Exposed β-strands pose a mixed chemical problem: a binder has to cover nonpolar side chains while accommodating backbone groups and charges that would otherwise face water. This site, on a beta-lactamase-inhibitor-like, PepSY-like protein from Bacteroidales, set strand valines among lysines, glutamates and an arginine. The starting design was a helical minibinder of 78 residues. All structures and binding outcomes here came from computation, not experiment.

Target sequence, possibly a single domain: MKRVIMIMAIATSVSFATQAINPVEKTINPQEVVTQDEFVVIEVKDLPAPVVESIRKTYAESVIKKAFVTQTEKKIYKVIIVTADQKEVTVLLNEKGEVVE

Starting binder: PPPLSDREIFRVAVRALLMLQDGESEDAVANFLRNVLREAGVGGAHRRRFKRKVMEDAEEMVDDKDYLRQMRRVLRMV

Here is the predicted structure of the unmutated complex.
Amino acid sequence: MKRVIMIMAIATSVSFATQAINPVEKTINPQEVVTQDEFVVIEVKDLPAPVVESIRKTYAESVIKKAFVTQTEKKIYKVIIVTADQKEVTVLLNEKGEVVE
Amino acid sequence: PPPLSDREIFRVAVRALLMLQDGESEDAVANFLRNVLREAGVGGAHRRRFKRKVMEDAEEMVDDKDYLRQMRRVLRMV
């Protein structure tokens, strides 16, 4: 169950095995690649009020640096904040301002 | 009185940006910054350095050009 690391190491030497005769472009993801929904940039003022309120309550005195939203029906907001100690923190929230992760 | 440290200026920049993001007027932000300078006894070249560093810090903290433009306007009033 921790063998995944060895598989990754083998994959890094794949360029050594580029002599393989099967340049199959469609089989690159037989495993589920956990790709998150695509995020697009939005303006900070377009964030829902519940999202901003949640950030203000959780990260007092943190400036919102940048925001993104998924283009799905159930929107997830990705907000990058900067604290007074110059630390960047990334937060994922739903439309109700509930932290997803 | 000693001049404001870089750390103190950064915290002031954070506060000013928070005021803008929370919808406070540019006049309110300018008043806040002027009060900081008044309480610190800062003038002359130290005031100009303060304004420059606040702007530099803001540019590192936000990517939104509208807030940066607002901050530039605010600093011209200070």

## Trial 1: L18->I

L18, on the binder's first helix, lay against target E61 and V63. With isoleucine there, predicted binding was sharply reduced from the starting design, and no reliable complex emerged. Branching closer to the backbone may have spoiled the fit.

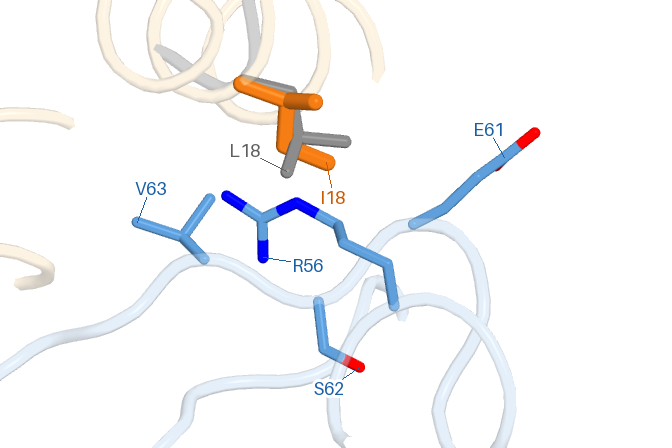
L18->I overlaid on the earlier pose near target E61 and V63, with the old side chain gray, the new one orange and target residues blue. Here and below, any dashes link polar atoms that lie close in one sampled model; the discussion ignores those that don't recur across predictions.

## Trial 2: F10->L

Binder F10, on the same helix, rested on target A84 and Q86. The calculation strongly disfavored leucine and could not place the binder with confidence. Perhaps the smaller side chain could not replace the ring's broad face.

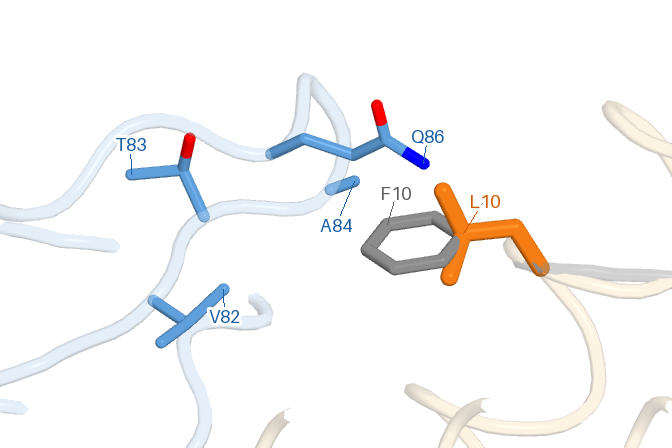
F10->L on the earlier pose, near target A84 and Q86.

## Trial 3: F10->L, Q21->E, D22->N, V62->M

Alongside the F10 change, this trial altered binder Q21, which hydrogen-bonded to target R56 and the I64 backbone; D22, which formed a salt bridge with R56; and loop residue V62, which grazed target residues 63–65. Predicted affinity decreased steeply, leaving no dependable pose. F10->L had done as much alone, so the others could not be judged.

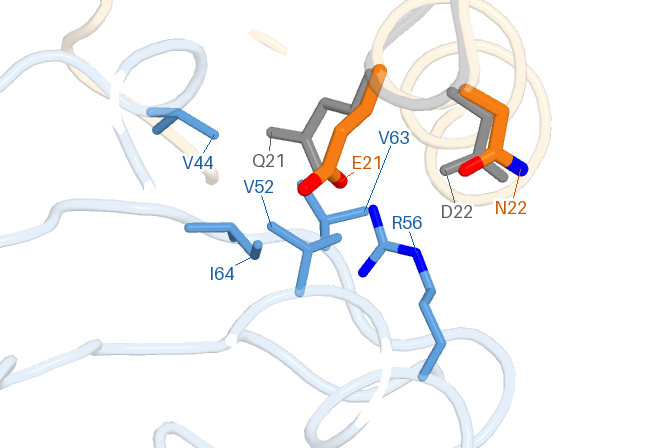
Q21->E and D22->N on the earlier pose, near target R56 and I64.

## Trial 4: R11->K, D63->E, D66->Q, Y67->I

Binder R11 only brushed target A84, while loop residue D63 paired its backbone with target K65 and its charge with K66. On the fourth helix, D66 sat near the like-charged target E43, and Y67 leaned on V44. The variant was expected to be a much weaker binder, and its placement was uncertain. Any relief from removing the D66 charge was apparently outweighed.

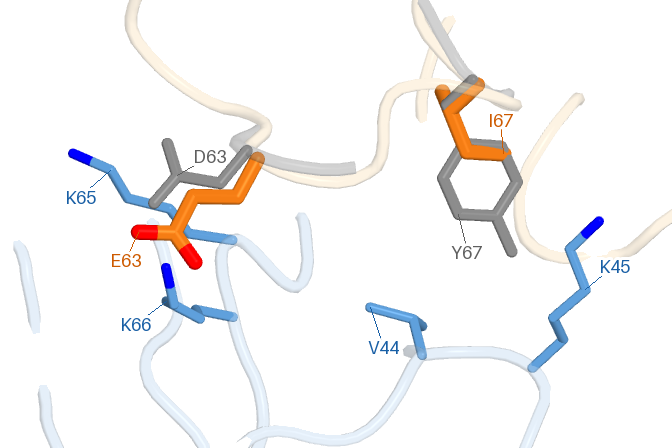
D63->E and Y67->I on the earlier pose, near target V44, K65 and K66.

## Trial 5: R15->L

R15, on the binder's first helix, had no lasting target contact. Leucine was predicted to be very damaging, with no credible pose. The contacts did not explain why.

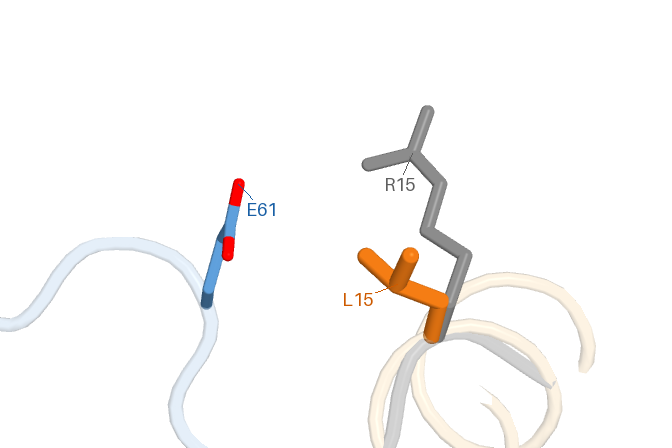
R15->L on the earlier pose, near target E61.

## Trial 6: M61->I

M61, on the binder's third helix, sat against the target's strand residues V63 and V82. Predicted affinity increased greatly with isoleucine, making this the best design so far.

I61 kept both valines. Binder F10 gained target V82, and R11 and V14 settled onto A84, although L18 left target E61 and V63. A shorter, stiffer side chain probably let the first helix seat differently.

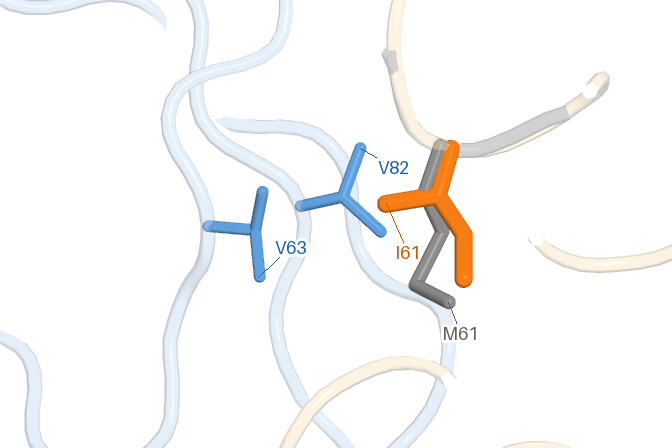
M61->I beside target V63 and V82.

## Trial 7: F10->Y, R11->L, E60->D, Y67->M

In the new best design, binder F10 covered target V82, A84 and Q86, and R11 touched A84 and formed a salt bridge with target E61. Binder E60 skimmed target K65, and Y67 met V44. The combination was heavily disfavored by the calculation.

The pose shifted: Y10 held only Q86, D60 still skimmed K65, and L11 and M67 had no steady partners. Lost packing and the lost salt bridge could both have contributed.

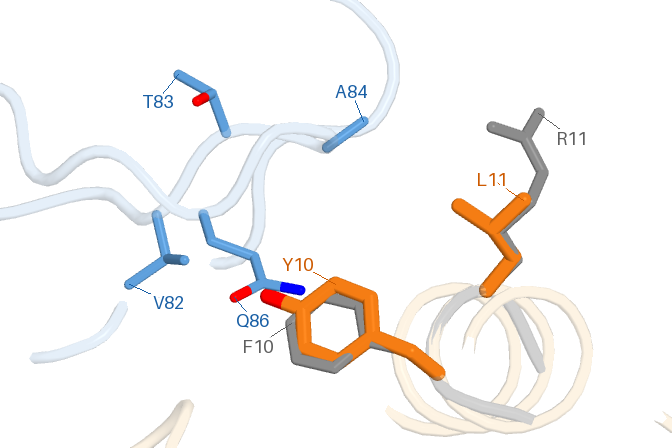
F10->Y and R11->L near target A84 and Q86, with the old binder laid onto the new pose.

## Trial 8: Q21->E

Binder Q21 lay on target I64 and hydrogen-bonded to its backbone and to R56. With glutamate, predicted binding was drastically reduced, and no trustworthy complex formed. An acid might seem suited to arginine, but it cannot donate a hydrogen bond, and the amide was probably donating one to the I64 backbone.

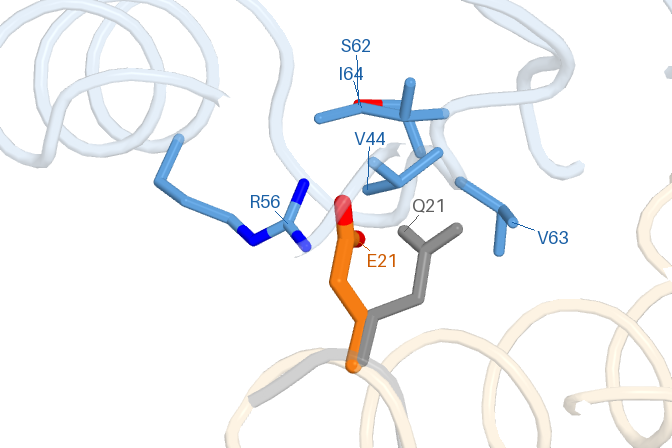
Q21->E on the earlier pose, near target R56 and I64.

## Trial 9: I61->L

Binder I61 spanned target V63 and V82. The leucine version was expected to be a weaker binder. L61 reached only V82, and the contacts that F10, R11 and V14 had gained with isoleucine disappeared. Since methionine also fared worse, isoleucine's β-branched shape seemed to matter beyond hydrophobicity.

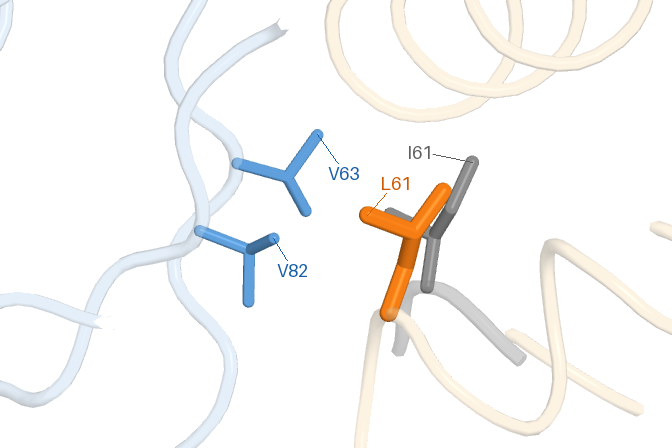
I61->L beside target V63 and V82.

## Trial 10: V14->H

V14, on the binder's first helix, touched target V63 and A84. Histidine was predicted to be advantageous, and the variant became the best design so far.

H14 lay against target E61, V63, V82, T83 and A84, and hydrogen-bonded to the backbones of E61, V82 and A84. A flat ring with polar nitrogens can both cover surface and satisfy backbone groups, which likely outweighed binder F10 and R11 losing their packing on A84.

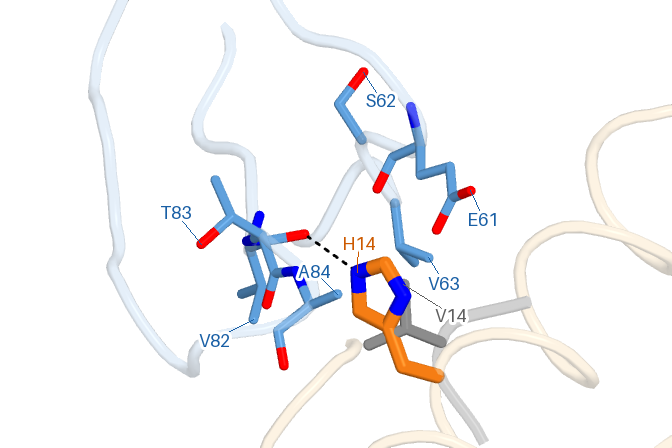
V14->H among target E61, V63, V82, T83 and A84.

## Trial 11: V12->T

Binder V12, also on the first helix, had no steady target partner. Predicted affinity decreased markedly with threonine. T12 made no contact either, but the pose moved, and binder H14 lost its hydrogen bond to the target V82 backbone. Threonine may have disturbed the binder's own packing.

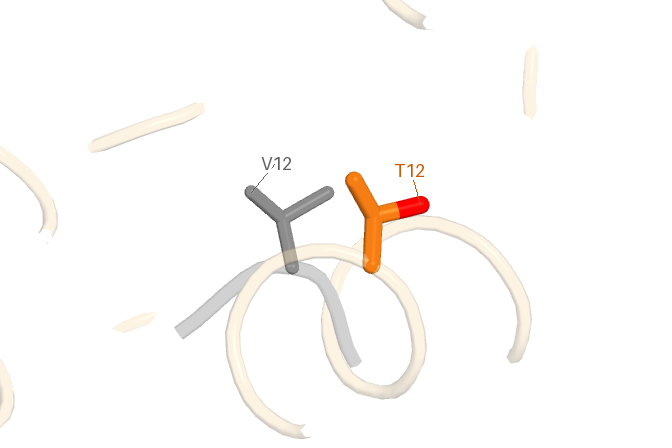
V12->T, with no target residue close enough to be drawn.

## Trial 12: H14->V, L18->R, H46->D, R49->Y

Binder H14 held its backbone hydrogen bonds to the target, and L18 lay on target E61 and V63. H46 and R49, on the third helix, had no persistent contacts. The calculation disfavored this set.

V14 touched target S62, V63 and A84 without hydrogen bonds. R18 bonded to the target A60 backbone but crowded the like-charged R56, while D46 and Y49 stayed out of contact. Either change on the first helix could have been responsible.

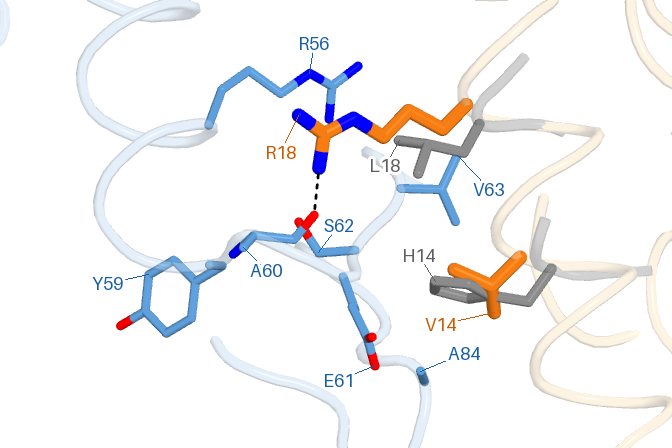
H14->V and L18->R near target R56, A60, V63 and A84.

## Trial 13: L17->F

Binder L17 rested on target V63. Phenylalanine was predicted to be highly damaging. The binder shifted, F17 met target V89 instead, and I61 lost target V82, suggesting that the ring was too bulky for the original position.

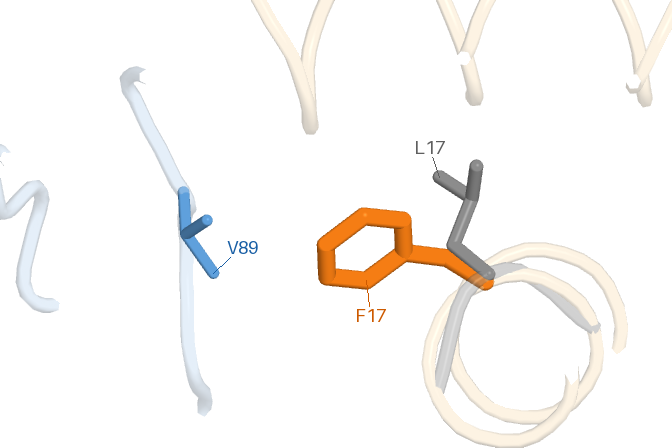
L17->F near target V89, with the old binder laid onto the new pose.

## Trial 14: L17->K

Lysine next replaced the same leucine over target V63. This variant was expected to be a far weaker binder, and it found no convincing pose. Burying a charge against valine is costly, so the position seemed to require both modest size and nonpolar character.

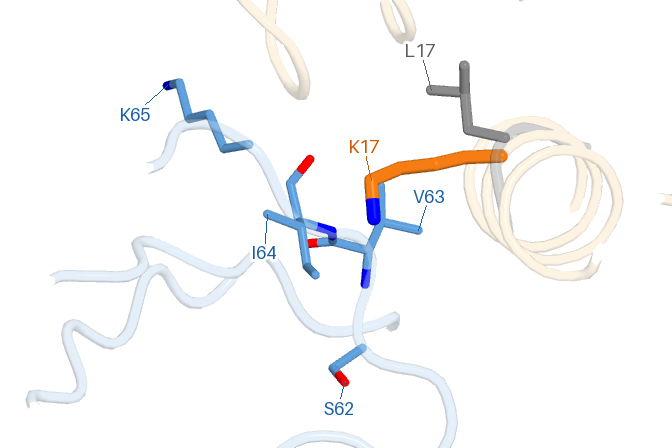
L17->K on the earlier pose, near target V63.

## Trial 15: P1->S, D22->L, L68->V, Q70->R

Binder D22 formed a salt bridge with target R56, whereas terminal P1 and the fourth helix's L68 and Q70 had no steady contacts. Predicted binding was improved, and all four changes passed into the best design so far.

L22 lay along R56, whose aliphatic stem can accept a nonpolar neighbor, and the other new residues remained out of contact. Binder Q21 gained target V63 and D64 bonded to the V44 backbone, while H14 released target E61. The salt bridge was dispensable in this combination, but no single change could be credited.

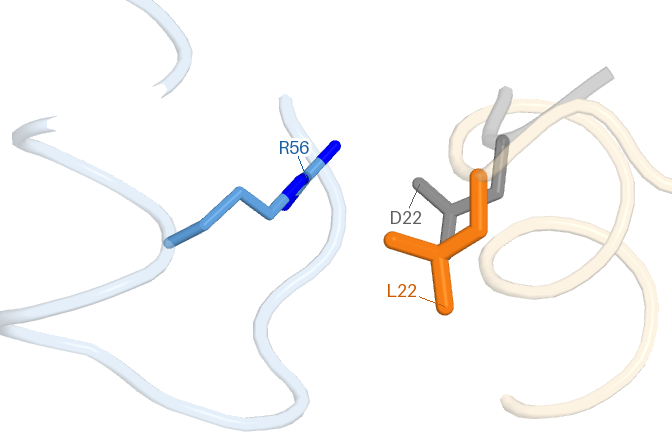
D22->L beside target R56.

## Trial 16: H14->Q, L18->Q, E60->Y, V62->E

Binder H14 now bonded to the backbone of target V82, T83 and A84, and L18 touched target E61. The backbone of binder E60 bonded to target K65, and V62 lightly met that strand. Predicted affinity decreased severely, with no reliable pose. Glutamine may have mimicked histidine poorly, but the other changes obscured the cause.

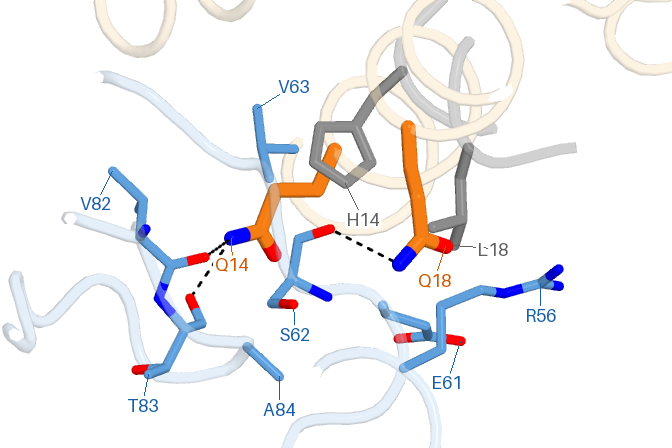
H14->Q and L18->Q on the earlier pose, near target E61, V82 and A84.

## Trial 17: H14->V

This trial changed only binder H14, which covered target V63 and bonded to the V82–A84 backbone. Valine was disfavored by the calculation. It touched target S62, V63 and A84, and binder F10 and R11 recovered some packing, but the side-chain hydrogen bonds were gone. That supported their importance, along with the ring's wider coverage.

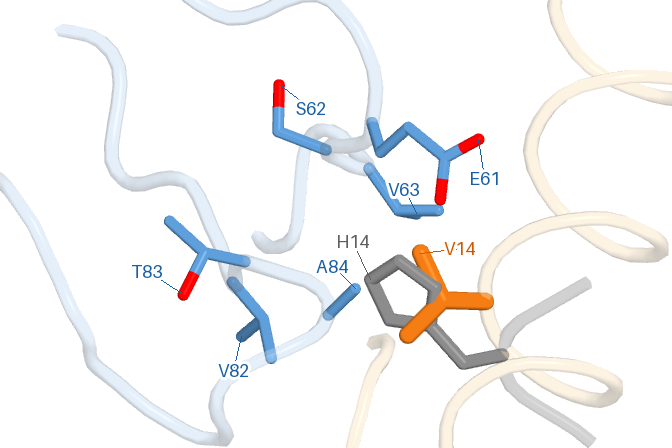
H14->V near target V63, V82, T83 and A84.

## Trial 18: R7->K, F10->Y, H14->I, D63->P

Binder R7 had no stable contact, F10 touched target Q86, H14 bonded to the V82–A84 backbone, and D63 engaged target K65 and K66. Together the changes greatly reduced predicted binding.

K7 remained free, and Y10 reached A84 and Q86. I14 packed without hydrogen bonds, and P63, lacking a backbone NH and a charge, lost the K65 backbone bond and the K66 salt bridge. These polar losses probably mattered, though their shares were unresolved.

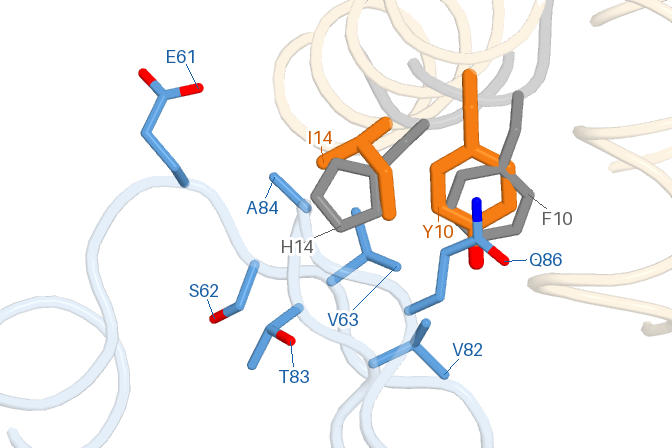
H14->I and F10->Y near target V63, V82, A84 and Q86.

## What this target wants

The best design overall came from trial 15 and carried P1->S, V14->H, D22->L, M61->I, L68->V and Q70->R. It was expected to be a much stronger binder than the start, and its interface was modelled with confidence.

Final binder: SPPLSDREIFRVAHRALLMLQLGESEDAVANFLRNVLREAGVGGAHRRRFKRKVMEDAEEIVDDKDYVRRMRRVLRMV

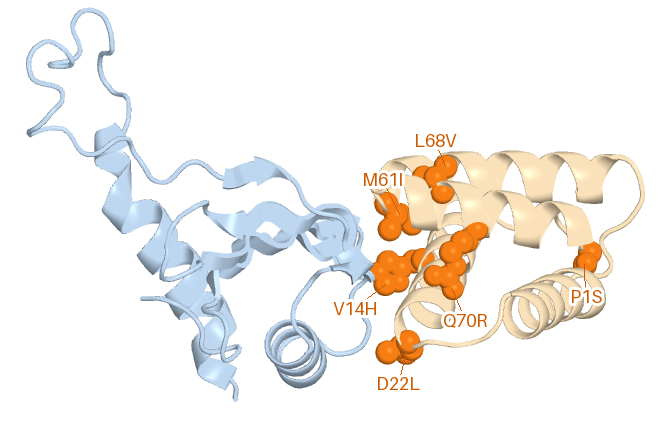
The final complex, with the target pale blue, the binder pale orange and side chains that differ from the start as orange spheres.

The predictions favored a closely fitted nonpolar center on target V63 and V82, with isoleucine at binder position 61 and leucine at 17. Beside it, they favored hydrogen bonds to exposed target backbone, from histidine at 14 to V82–A84 and from glutamine at 21 to I64. Binder F10 and L18 were best retained over target Q86 and E61. At the edges, the favored design placed L22 on target R56, D63 against target K65 and K66, and D64 and Y67 on V44, although these were never varied alone.

The predictions argued against aromatic bulk or positive charge at binder position 17, an acid at 21, and giving up histidine at 14. They also counseled caution with seemingly mild swaps such as L18->I, and with binder V12 and R15, which proved sensitive despite making no steady contact with the target.